An antibody Fv against a bacterial glycogen-binding domain

The starting design is an antibody Fv set against a bacterial protein containing an AMP-activated protein kinase glycogen-binding domain.

Target: MATHNAGKKKVVFSCKANPGDEVFIAGSFNDWEPAAIPLVDEKGDGNFQKTLFLPKGRHEYKFVINGVWSLDTSCPEWTSNGMGSLNSVIDVQ

Starting design: VH: EVKLQESGGGLVQPGGSLKLSCATSGFTFDEHAMYWVRQTPEKRLEWVAYISNDGDYTYYPDTVKGRFTISRDNAKNTLYLQMSRLKSEDTAMYYCARVLQYYFLDYWGQGTTVTVSS VL: DIVLTQSPSSLSASLGDTITITCHASQNVEQLLSWYQQKPGNIPKLLIYKTSTLQTGVPSRFSGSGSGTGFTLTISSLQPEDIATYYCQQGRYLSVTFGGGTKLEIK

Predicted complex (target, then binder):
């Protein structure tokens, strides 16, 4: 049991991709490590999900799909990363 | 202090095998994905293998797929590269490298030389 | 694979000069580009990641800029210890690729 879940909020991330894809999430909360947090397509229909427990506040993230860093296009809020692309943002209440 | 040290290189005939090791210290090894990257005699840098933090996801370029196997022992803080059916084109200095973020490589080992020659 | 084309392939400059090295990516890599320095006989050393972020311990006379497909490494106030080959590397794709290198000499 991770002692770091105290004071954190449950957040469910979803990513639509192709069945058989390898999908990860990375962001400010894990220092952008590309393959540390896999998402699971439990039904095999391309709906990948992962539950994280995150501290309150703003977090930036992306998905890594088949080794390619990608924006979460389903996220309602984006922020410029100064590179001509957007990171997805979640503000954990 | 972060340290990476490769070993196991040497002279081998075409078709031969070698196993490289990379001993690591000074950081939490199982929190980092790792690469093997080689530098050819022409000084070109090329990735040859990638492994995730826990070892569950491995990837290779087509040039070595099926011949090279990356693995890790997180209890021993050691990364490995098993090389088989070696070709003259595999002659290079082999580095292990730590992933910083995204796919950037912040610490590189000292390298171990592999020479494939008849 | 993403092809990175560095220019020039070699460069000769004087102490105190400001020099620039360019790296062109065959596809959009956003700002996920790094620069490495390899001094003669030594291993590669990370200088800059995410286009413009200096790695710890790198002198501020090194700087990077660019986005998408075009990137620049700038070295101001050139010093004798800057003799090296410089490589760019894209970090958007797991199948990382490196530029062909730029060999810097001090005349």
């Amino acid at each position: 049991m991770a002692t770091h879940n105290a004071g954190k909020k449950k957040v469910v991330f979803s990513c639509k991709a192709n069945p058989g894809d390898e999908v990860f999430i990375a962001g400010s909360f894990n220092d952008w490590e590309p393959a540390a947090i896999p998402l699971v397509d439990e039904k095999g229909d391309g709906n990948f999900q992962k539950t994280l427990f995150l501290p309150k506040g703003r977090h930036e993230y992306k998905f890594v799909i088949n080794g390619v860093w990608s924006l979460d296009t389903s996220c309602p809020e984006w922020t410029s990363n100064g590179m001509g692309s957007l990171n997805s943002v979640i503000d954990v209440q | 202090e972060v340290k990476l040290q490769e070993s196991g290189g040497g002279l081998v005939q075409p078709g031969g095998s070698l196993k490289l090791s990379c001993a690591t210290s000074g950081f939490t090894f199982d929190e980092h994905a790792m690469y093997w990257v080689r530098q050819t005699p022409e000084k070109r840098l090329e990735w040859v293998a990638y492994i995730s933090n826990d070892g569950d996801y491995t990837y290779y370029p087509d040039t070595v797929k099926g011949r090279f196997t990356i693995s890790r022992d997180n209890a021993k803080n050691t990364l490995y590269l098993q090389m088989s059916r070696l070709k003259s084109e595999d002659t290079a200095m082999y580095y292990c490298a730590r992933v910083l973020q995204y796919y950037f490589l912040d610490y590189w080992g000292q390298g171990t030389t592999v020479t494939v020659s008849s | 694979d993403i092809v990175l084309t560095q220019s020039p392939s070699s460069l000769s400059a004087s102490l105190g000069d400001t020099i620039t090295i360019t790296c062109h990516a065959s596809q959009n890599v956003e700002q996920l580009l790094s620069w490495y320095q390899q001094k003669p006989g030594n291993i590669p050393k990370l200088l800059i990641y995410k286009t413009s972020t200096l790695q710890t311990g790198v002198p501020s006379r090194f700087s990077g800029s660019g986005s998408g497909t075009g990137f620049t490494l700038t070295i101001s106030s050139l010093q004798p210890e800057d003799i090296a080959t410089y490589y760019c590397q894209q970090g958007r794709y797991l199948s990382v690729t490196f530029g062909g290198g730029t060999k810097l000499e001090i005349k």

H: and L: mark the binder's heavy and light chains, each numbered sequentially; unprefixed residues are the target's. At the center, H:Tyr102 lies against Trp32 and Trp69, and H:Tyr103 against Pro34, Gly67 and Trp69. CDR-H2 covers Glu22 and Phe24 on one flank, CDR-L1 reaches Lys62 and Ser85 on the other, and CDR-L3 runs along Gly67 to Trp69. All structures and binding effects here are computed, not measured.

For histidine in place of H:Glu31 and threonine in place of H:Ser52, the predicted change in binding is a large decrease. The originals only graze Glu33 and Ala35, respectively, so their contacts do not explain why the variant has no reliable placement.

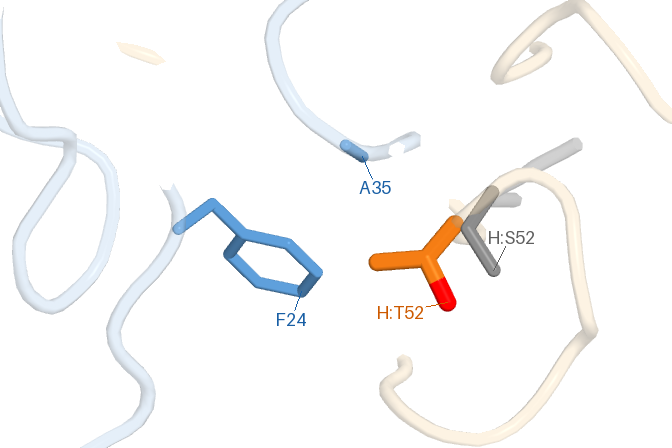
Threonine in place of H:Ser52 near Phe24 and Ala35, with the old side chain gray, the new one orange and target residues blue. In every panel, a dashed line is a polar contact in that particular model; the discussion ignores those that don't recur across predictions.

Binding after swapping in threonine for H:Tyr102 and aspartate for L:Arg92 is predicted to be far weaker, with no dependable pose. The originals make backbone hydrogen bonds to Trp32 and Trp69, respectively. Threonine could keep such a bond, but is probably too small to cover both tryptophans as tyrosine does.

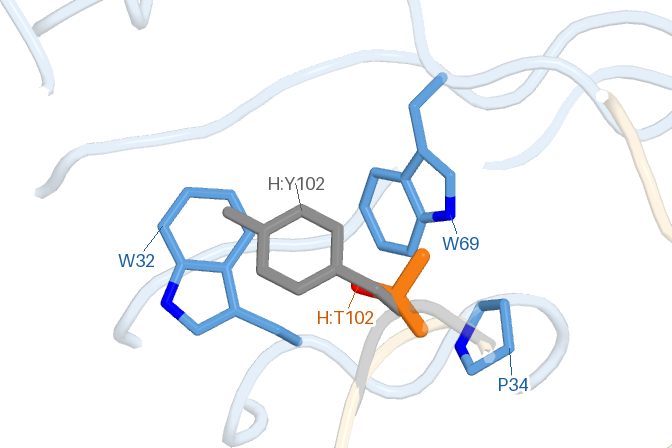
Threonine in place of H:Tyr102, overlaid on the earlier pose, with Trp32, Pro34 and Trp69.

With tyrosine in place of H:Ser52 and leucine in place of H:Tyr59, the modelled interaction is badly undermined. Leucine cannot make the old hydrogen bond to Glu22, and tyrosine may crowd Ala35, but the pose is too uncertain to tell.

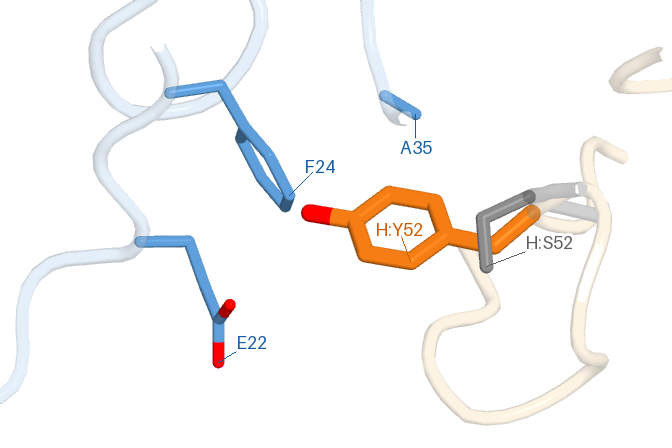
Tyrosine in place of H:Ser52, near Glu22, Phe24 and Ala35.

Given methionine in place of H:Glu31 and tryptophan in place of H:Tyr57, the binder ends up far worse in predicted binding, without a settled position. H:Glu31 is peripheral, whereas H:Tyr57 rests on Glu22 and Phe24, where a larger ring may fit poorly.

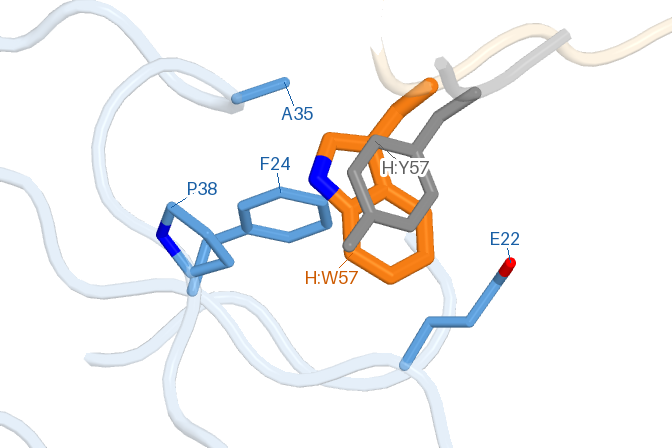
Tryptophan in place of H:Tyr57, with Glu22, Phe24, Ala35 and Pro38.

If methionine replaces H:Tyr57 and histidine replaces H:Gln101, the binder is expected to bind much less strongly. It docks unconvincingly, perhaps because a flexible chain replaces the flat ring on Phe24, or because glutamine's contact with Trp32 is disturbed.

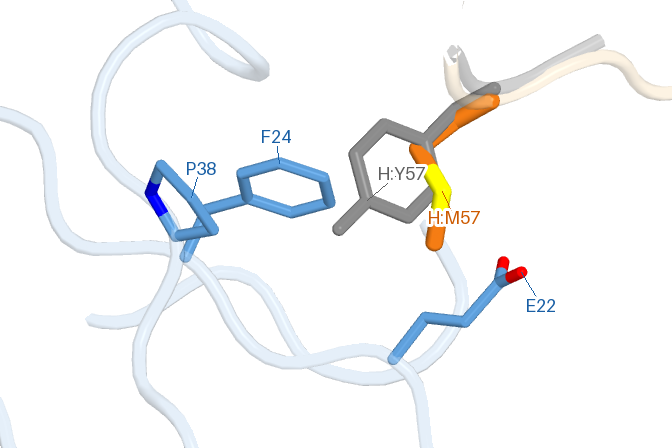
Methionine in place of H:Tyr57, with Glu22, Phe24 and Pro38.

With proline in place of H:Tyr103 and tyrosine in place of L:Glu30, predicted binding is far weaker than for the incumbent, still the starting design. No trustworthy pose emerges. Proline lacks the ring and hydroxyl that engage Trp69 and Gly67, and tyrosine cannot form glutamate's salt bridge with Lys62; either loss could matter.

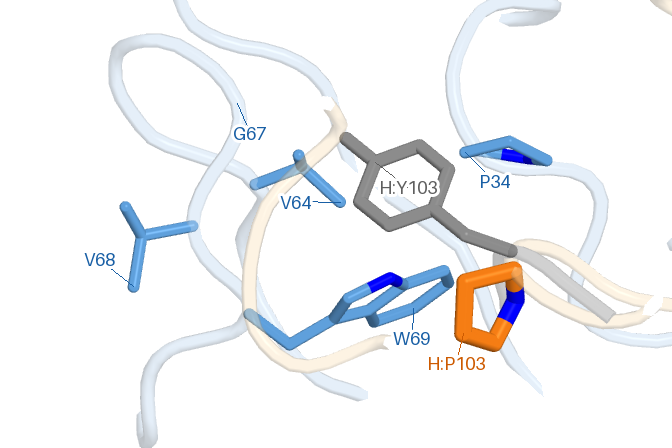
Proline in place of H:Tyr103, overlaid on the earlier pose, with Pro34, Gly67 and Trp69.

For glutamate in place of H:Tyr59 and glycine in place of L:Gln31, the predicted change is a large increase in binding. Position 59 loses its hydrogen bond to Glu22 and makes no lasting contact. Glutamine bonded to the Gly82 backbone; glycine instead pairs its own backbone with Met83. L:Leu32 moves from Trp69 to Met83, joined by L:Lys50, and H:Tyr57 reaches Asn66, while L:Arg92 loses its bond to Trp69. Removing the side chain may let the light chain settle around Met83, though neither swap is tested alone. This variant becomes the incumbent.

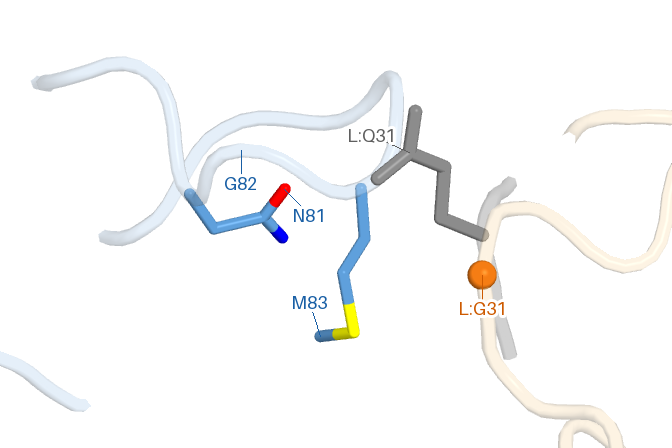
Glycine in place of L:Gln31, beside Asn81, Gly82 and Met83.

Binding after swapping in tyrosine for H:Glu31 and alanine for H:Val99 is computed to be far weaker, and the placement is unreliable. Alanine may fall short of Pro34, which valine touches, while the glutamate's faint contact with Glu33 explains little.

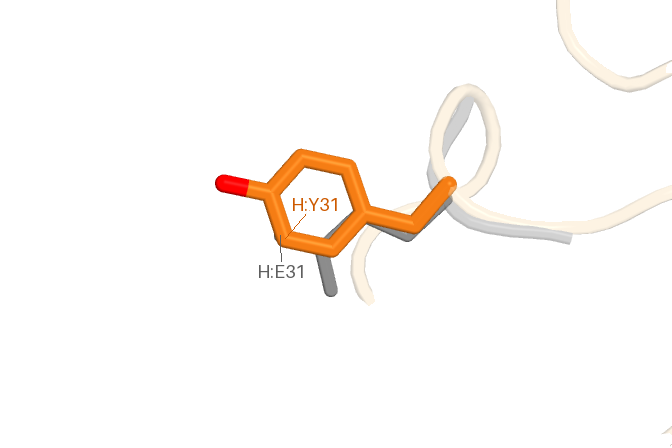
Tyrosine in place of H:Glu31, overlaid on the earlier pose, with no target residue close enough to draw.

With asparagine in place of H:Tyr103 and lysine in place of L:Arg92, the modelled interaction is undermined. Asparagine hydrogen-bonds to Trp69 but gives up the ring's packing and the bond to Gly67. Lysine bonds to the Trp69 backbone, where arginine only brushed that residue. The new polar contacts apparently do not repay the lost aromatic surface.

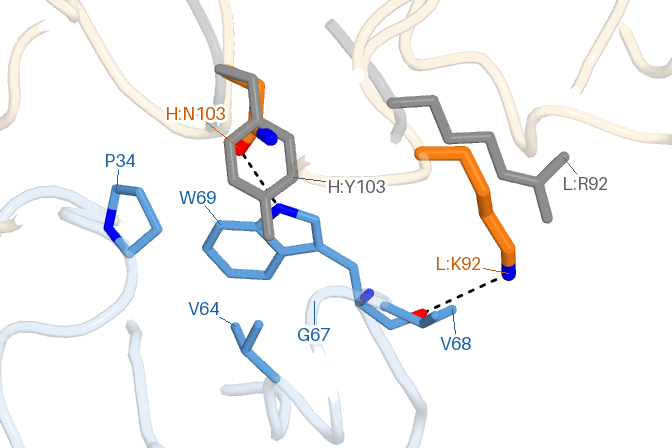
Asparagine in place of H:Tyr103 and lysine in place of L:Arg92, around Pro34, Gly67, Val68 and Trp69.

Given tryptophan in place of H:Tyr50 and isoleucine in place of L:Leu94, the binder ends up far worse in predicted binding. Locally both look harmless: tryptophan presses on Ala35, which tyrosine only skimmed, and isoleucine keeps the Gly67 contact and adds a backbone bond. However, L:Gly31 loses its bond to Met83 and H:Glu59 comes close to Glu22, so charge repulsion may contribute.

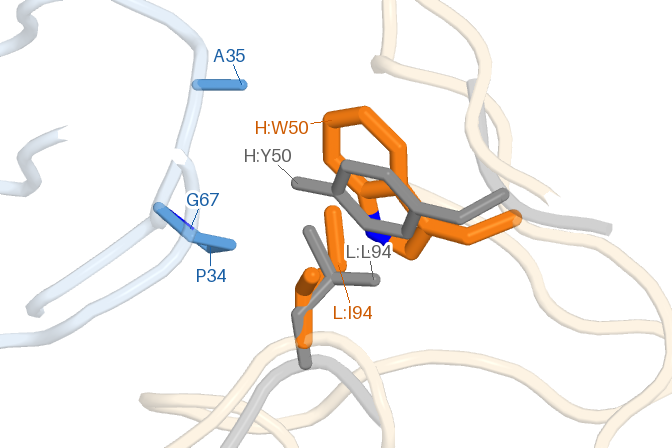
Tryptophan in place of H:Tyr50 and isoleucine in place of L:Leu94, with Pro34, Ala35 and Gly67.

If leucines replace both H:Asn53 and H:Asp56, the binder is expected to bind about as strongly as the incumbent, which stays. Position 53 keeps Ala36 and trades Ala35 for Glu33, while position 56 loses a marginal contact with Glu22. This rim seems to offer little reward for added hydrophobicity.

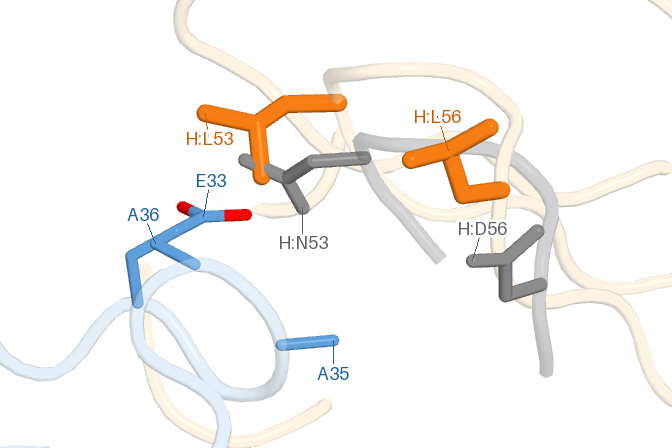
Leucines in place of H:Asn53 and H:Asp56, with Glu33, Ala35 and Ala36.

With alanine in place of H:Asp56 and phenylalanine in place of H:Tyr103, predicted binding is weaker than for the incumbent. Alanine, like aspartate, hardly meets Glu22. Phenylalanine preserves the ring's contacts but cannot hydrogen-bond to the Gly67 backbone. Since position 56 has already changed without evident cost, the missing hydroxyl is the likelier cause.

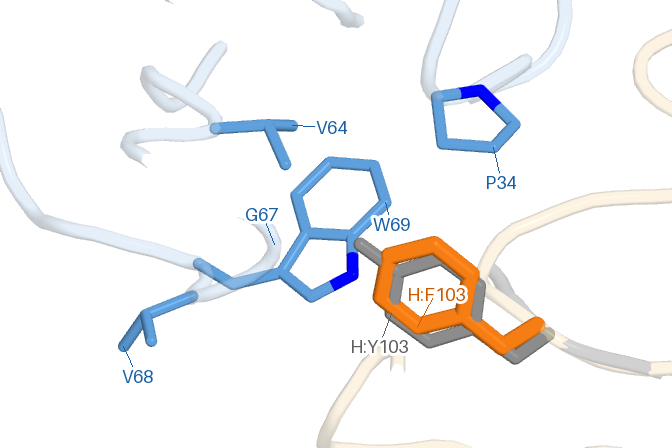
Phenylalanine in place of H:Tyr103, with Pro34, Val64, Gly67, Val68 and Trp69.

For tyrosine in place of H:His32 and isoleucine in place of H:Tyr57, the predicted change is a large decrease in binding, with no credible pose. In the incumbent, the histidine hydrogen-bonds to Glu33, and H:Tyr57 spans Glu22, Phe24 and Asn66 while bonding to the Gly67 backbone. Isoleucine probably cannot cover that stretch.

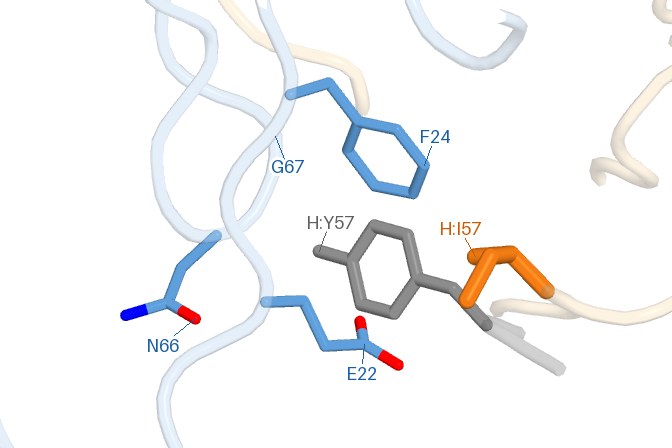
Isoleucine in place of H:Tyr57, with Glu22, Phe24, Asn66 and Gly67.

Binding after swapping in isoleucine for H:Tyr57 and tyrosine for L:Gly31 is predicted to be far weaker. Here isoleucine retains only Phe24, and H:Glu59 approaches the like-charged Glu22. The new tyrosine bonds to Asn81 and lies against Met83 and Ser85, but glycine's backbone bond goes and L:Leu32 leaves Met83. Either swap could be responsible, though isoleucine is common to both of these weakened variants.

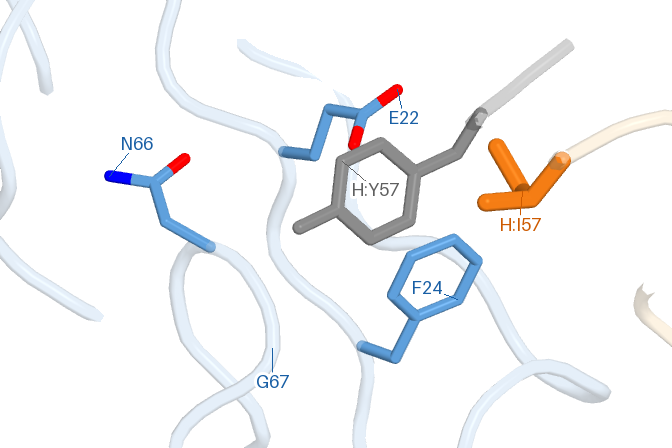
Isoleucine in place of H:Tyr57, shown against Glu22, Phe24, Asn66 and Gly67.

With glycines in place of H:Ala33 and H:Asp106, the modelled interaction is reinforced. Alanine scarcely touched Glu33, whereas glycine hydrogen-bonds to it through the backbone, perhaps because it can approach more closely. Position 106 has no stable target contact before or after, so any effect there is presumably indirect. H:Gln101 gains a bond to Asp31, L:Leu94 bonds to Gly67 and L:Leu32 regains Trp69, although the bonds from H:His32 to Glu33 and L:Gly31 to Met83 disappear. Both swaps carry forward.

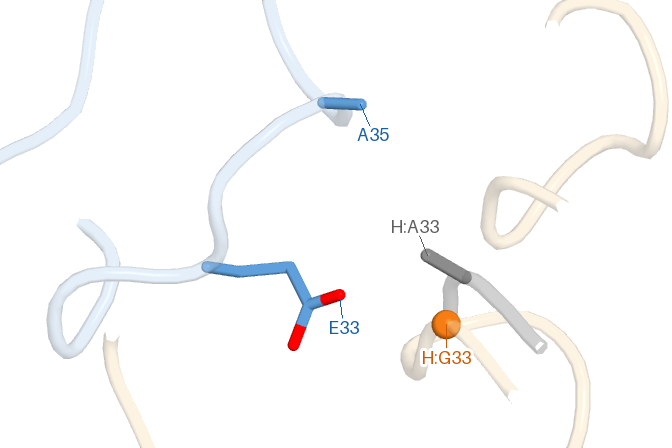
Glycine in place of H:Ala33, beside Glu33 and Ala35.

Given phenylalanine in place of L:Arg92 and serine in place of L:Tyr93, the binder ends up better in predicted binding. Phenylalanine keeps arginine's backbone bond to Trp69 and adds packing against Val68 and Trp69, while serine largely gives up tyrosine's contact with Val68. The ring plausibly covers this hydrophobic patch better from position 92. The pair enters the incumbent.

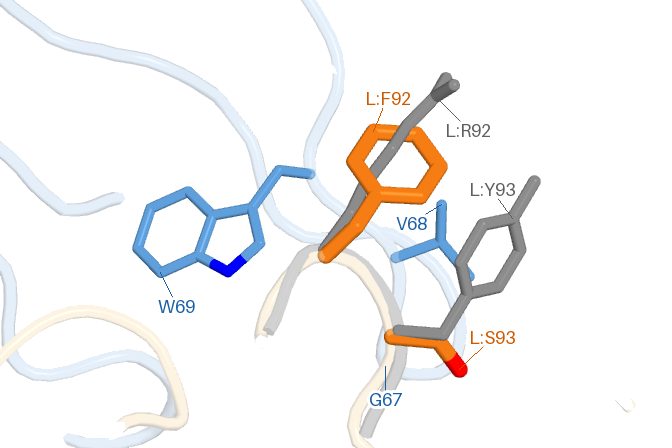
Phenylalanine in place of L:Arg92 and serine in place of L:Tyr93, with Gly67, Val68 and Trp69.

If arginine replaces H:Tyr57 and isoleucine replaces H:Leu100, the binder is expected to bind less strongly. Arginine keeps the Glu22 and Phe24 contacts and adds a salt bridge to Glu22, but H:Glu59 draws near that same carboxylate and H:Tyr50 leaves Ala35. Position 100 just grazes Asp31 either way. The salt bridge seems a poor exchange for the tyrosine ring.

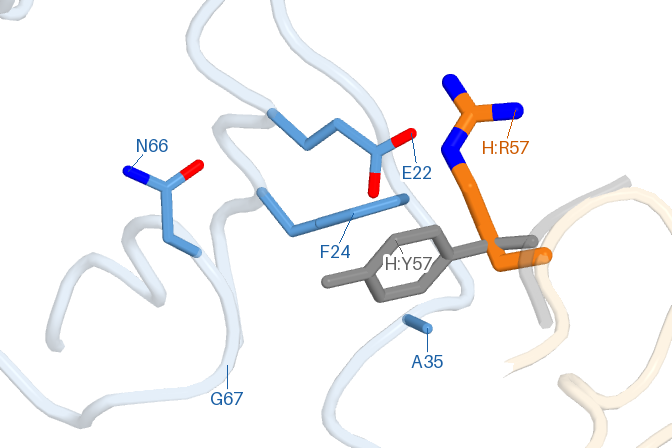
Arginine in place of H:Tyr57, with Glu22, Phe24, Ala35, Asn66 and Gly67.

The best design overall carries H:Gly33, H:Glu59, H:Gly106, L:Gly31, L:Phe92 and L:Ser93. It is predicted to bind far better than the start, with a confidently modelled interface.

Final design: VH: EVKLQESGGGLVQPGGSLKLSCATSGFTFDEHGMYWVRQTPEKRLEWVAYISNDGDYTEYPDTVKGRFTISRDNAKNTLYLQMSRLKSEDTAMYYCARVLQYYFLGYWGQGTTVTVSS VL: DIVLTQSPSSLSASLGDTITITCHASQNVEGLLSWYQQKPGNIPKLLIYKTSTLQTGVPSRFSGSGSGTGFTLTISSLQPEDIATYYCQQGFSLSVTFGGGTKLEIK

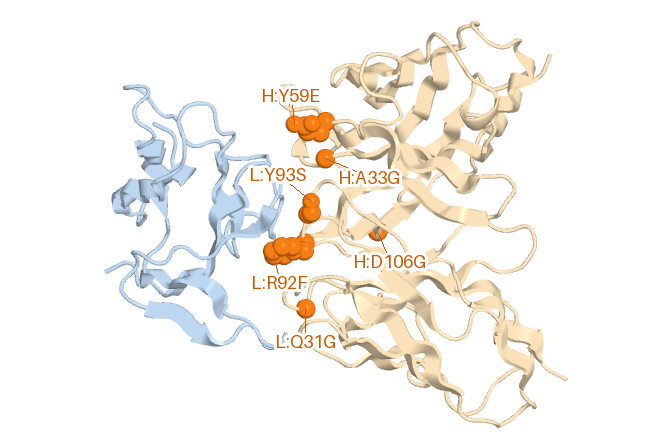
The final complex, with the target pale blue, the binder pale orange and side chains that differ from the start as orange spheres.

The predictions favor aromatic cover for this target's tryptophans and their neighbors: H:Tyr102 across Trp32 and Trp69, H:Tyr103 with its hydroxyl reaching Gly67, and L:Phe92 over Val68 and Trp69. Backbone bonds from H:Tyr102, L:Phe92 and L:Leu94 secure this center. On the flanks, the favored design keeps tyrosine at H:57 against Glu22 and Phe24, a carboxylate at L:30 for Lys62 and Ser85, and L:Leu32 and L:Lys50 against Met83. Glycine appears to suit H:33 and L:31, where the backbone can approach the target.

The predictions discourage shrinking the central tyrosines, replacing H:Tyr57, or letting H:Glu59 close in on Glu22. Because the swaps come in pairs, each single-position preference remains an inference.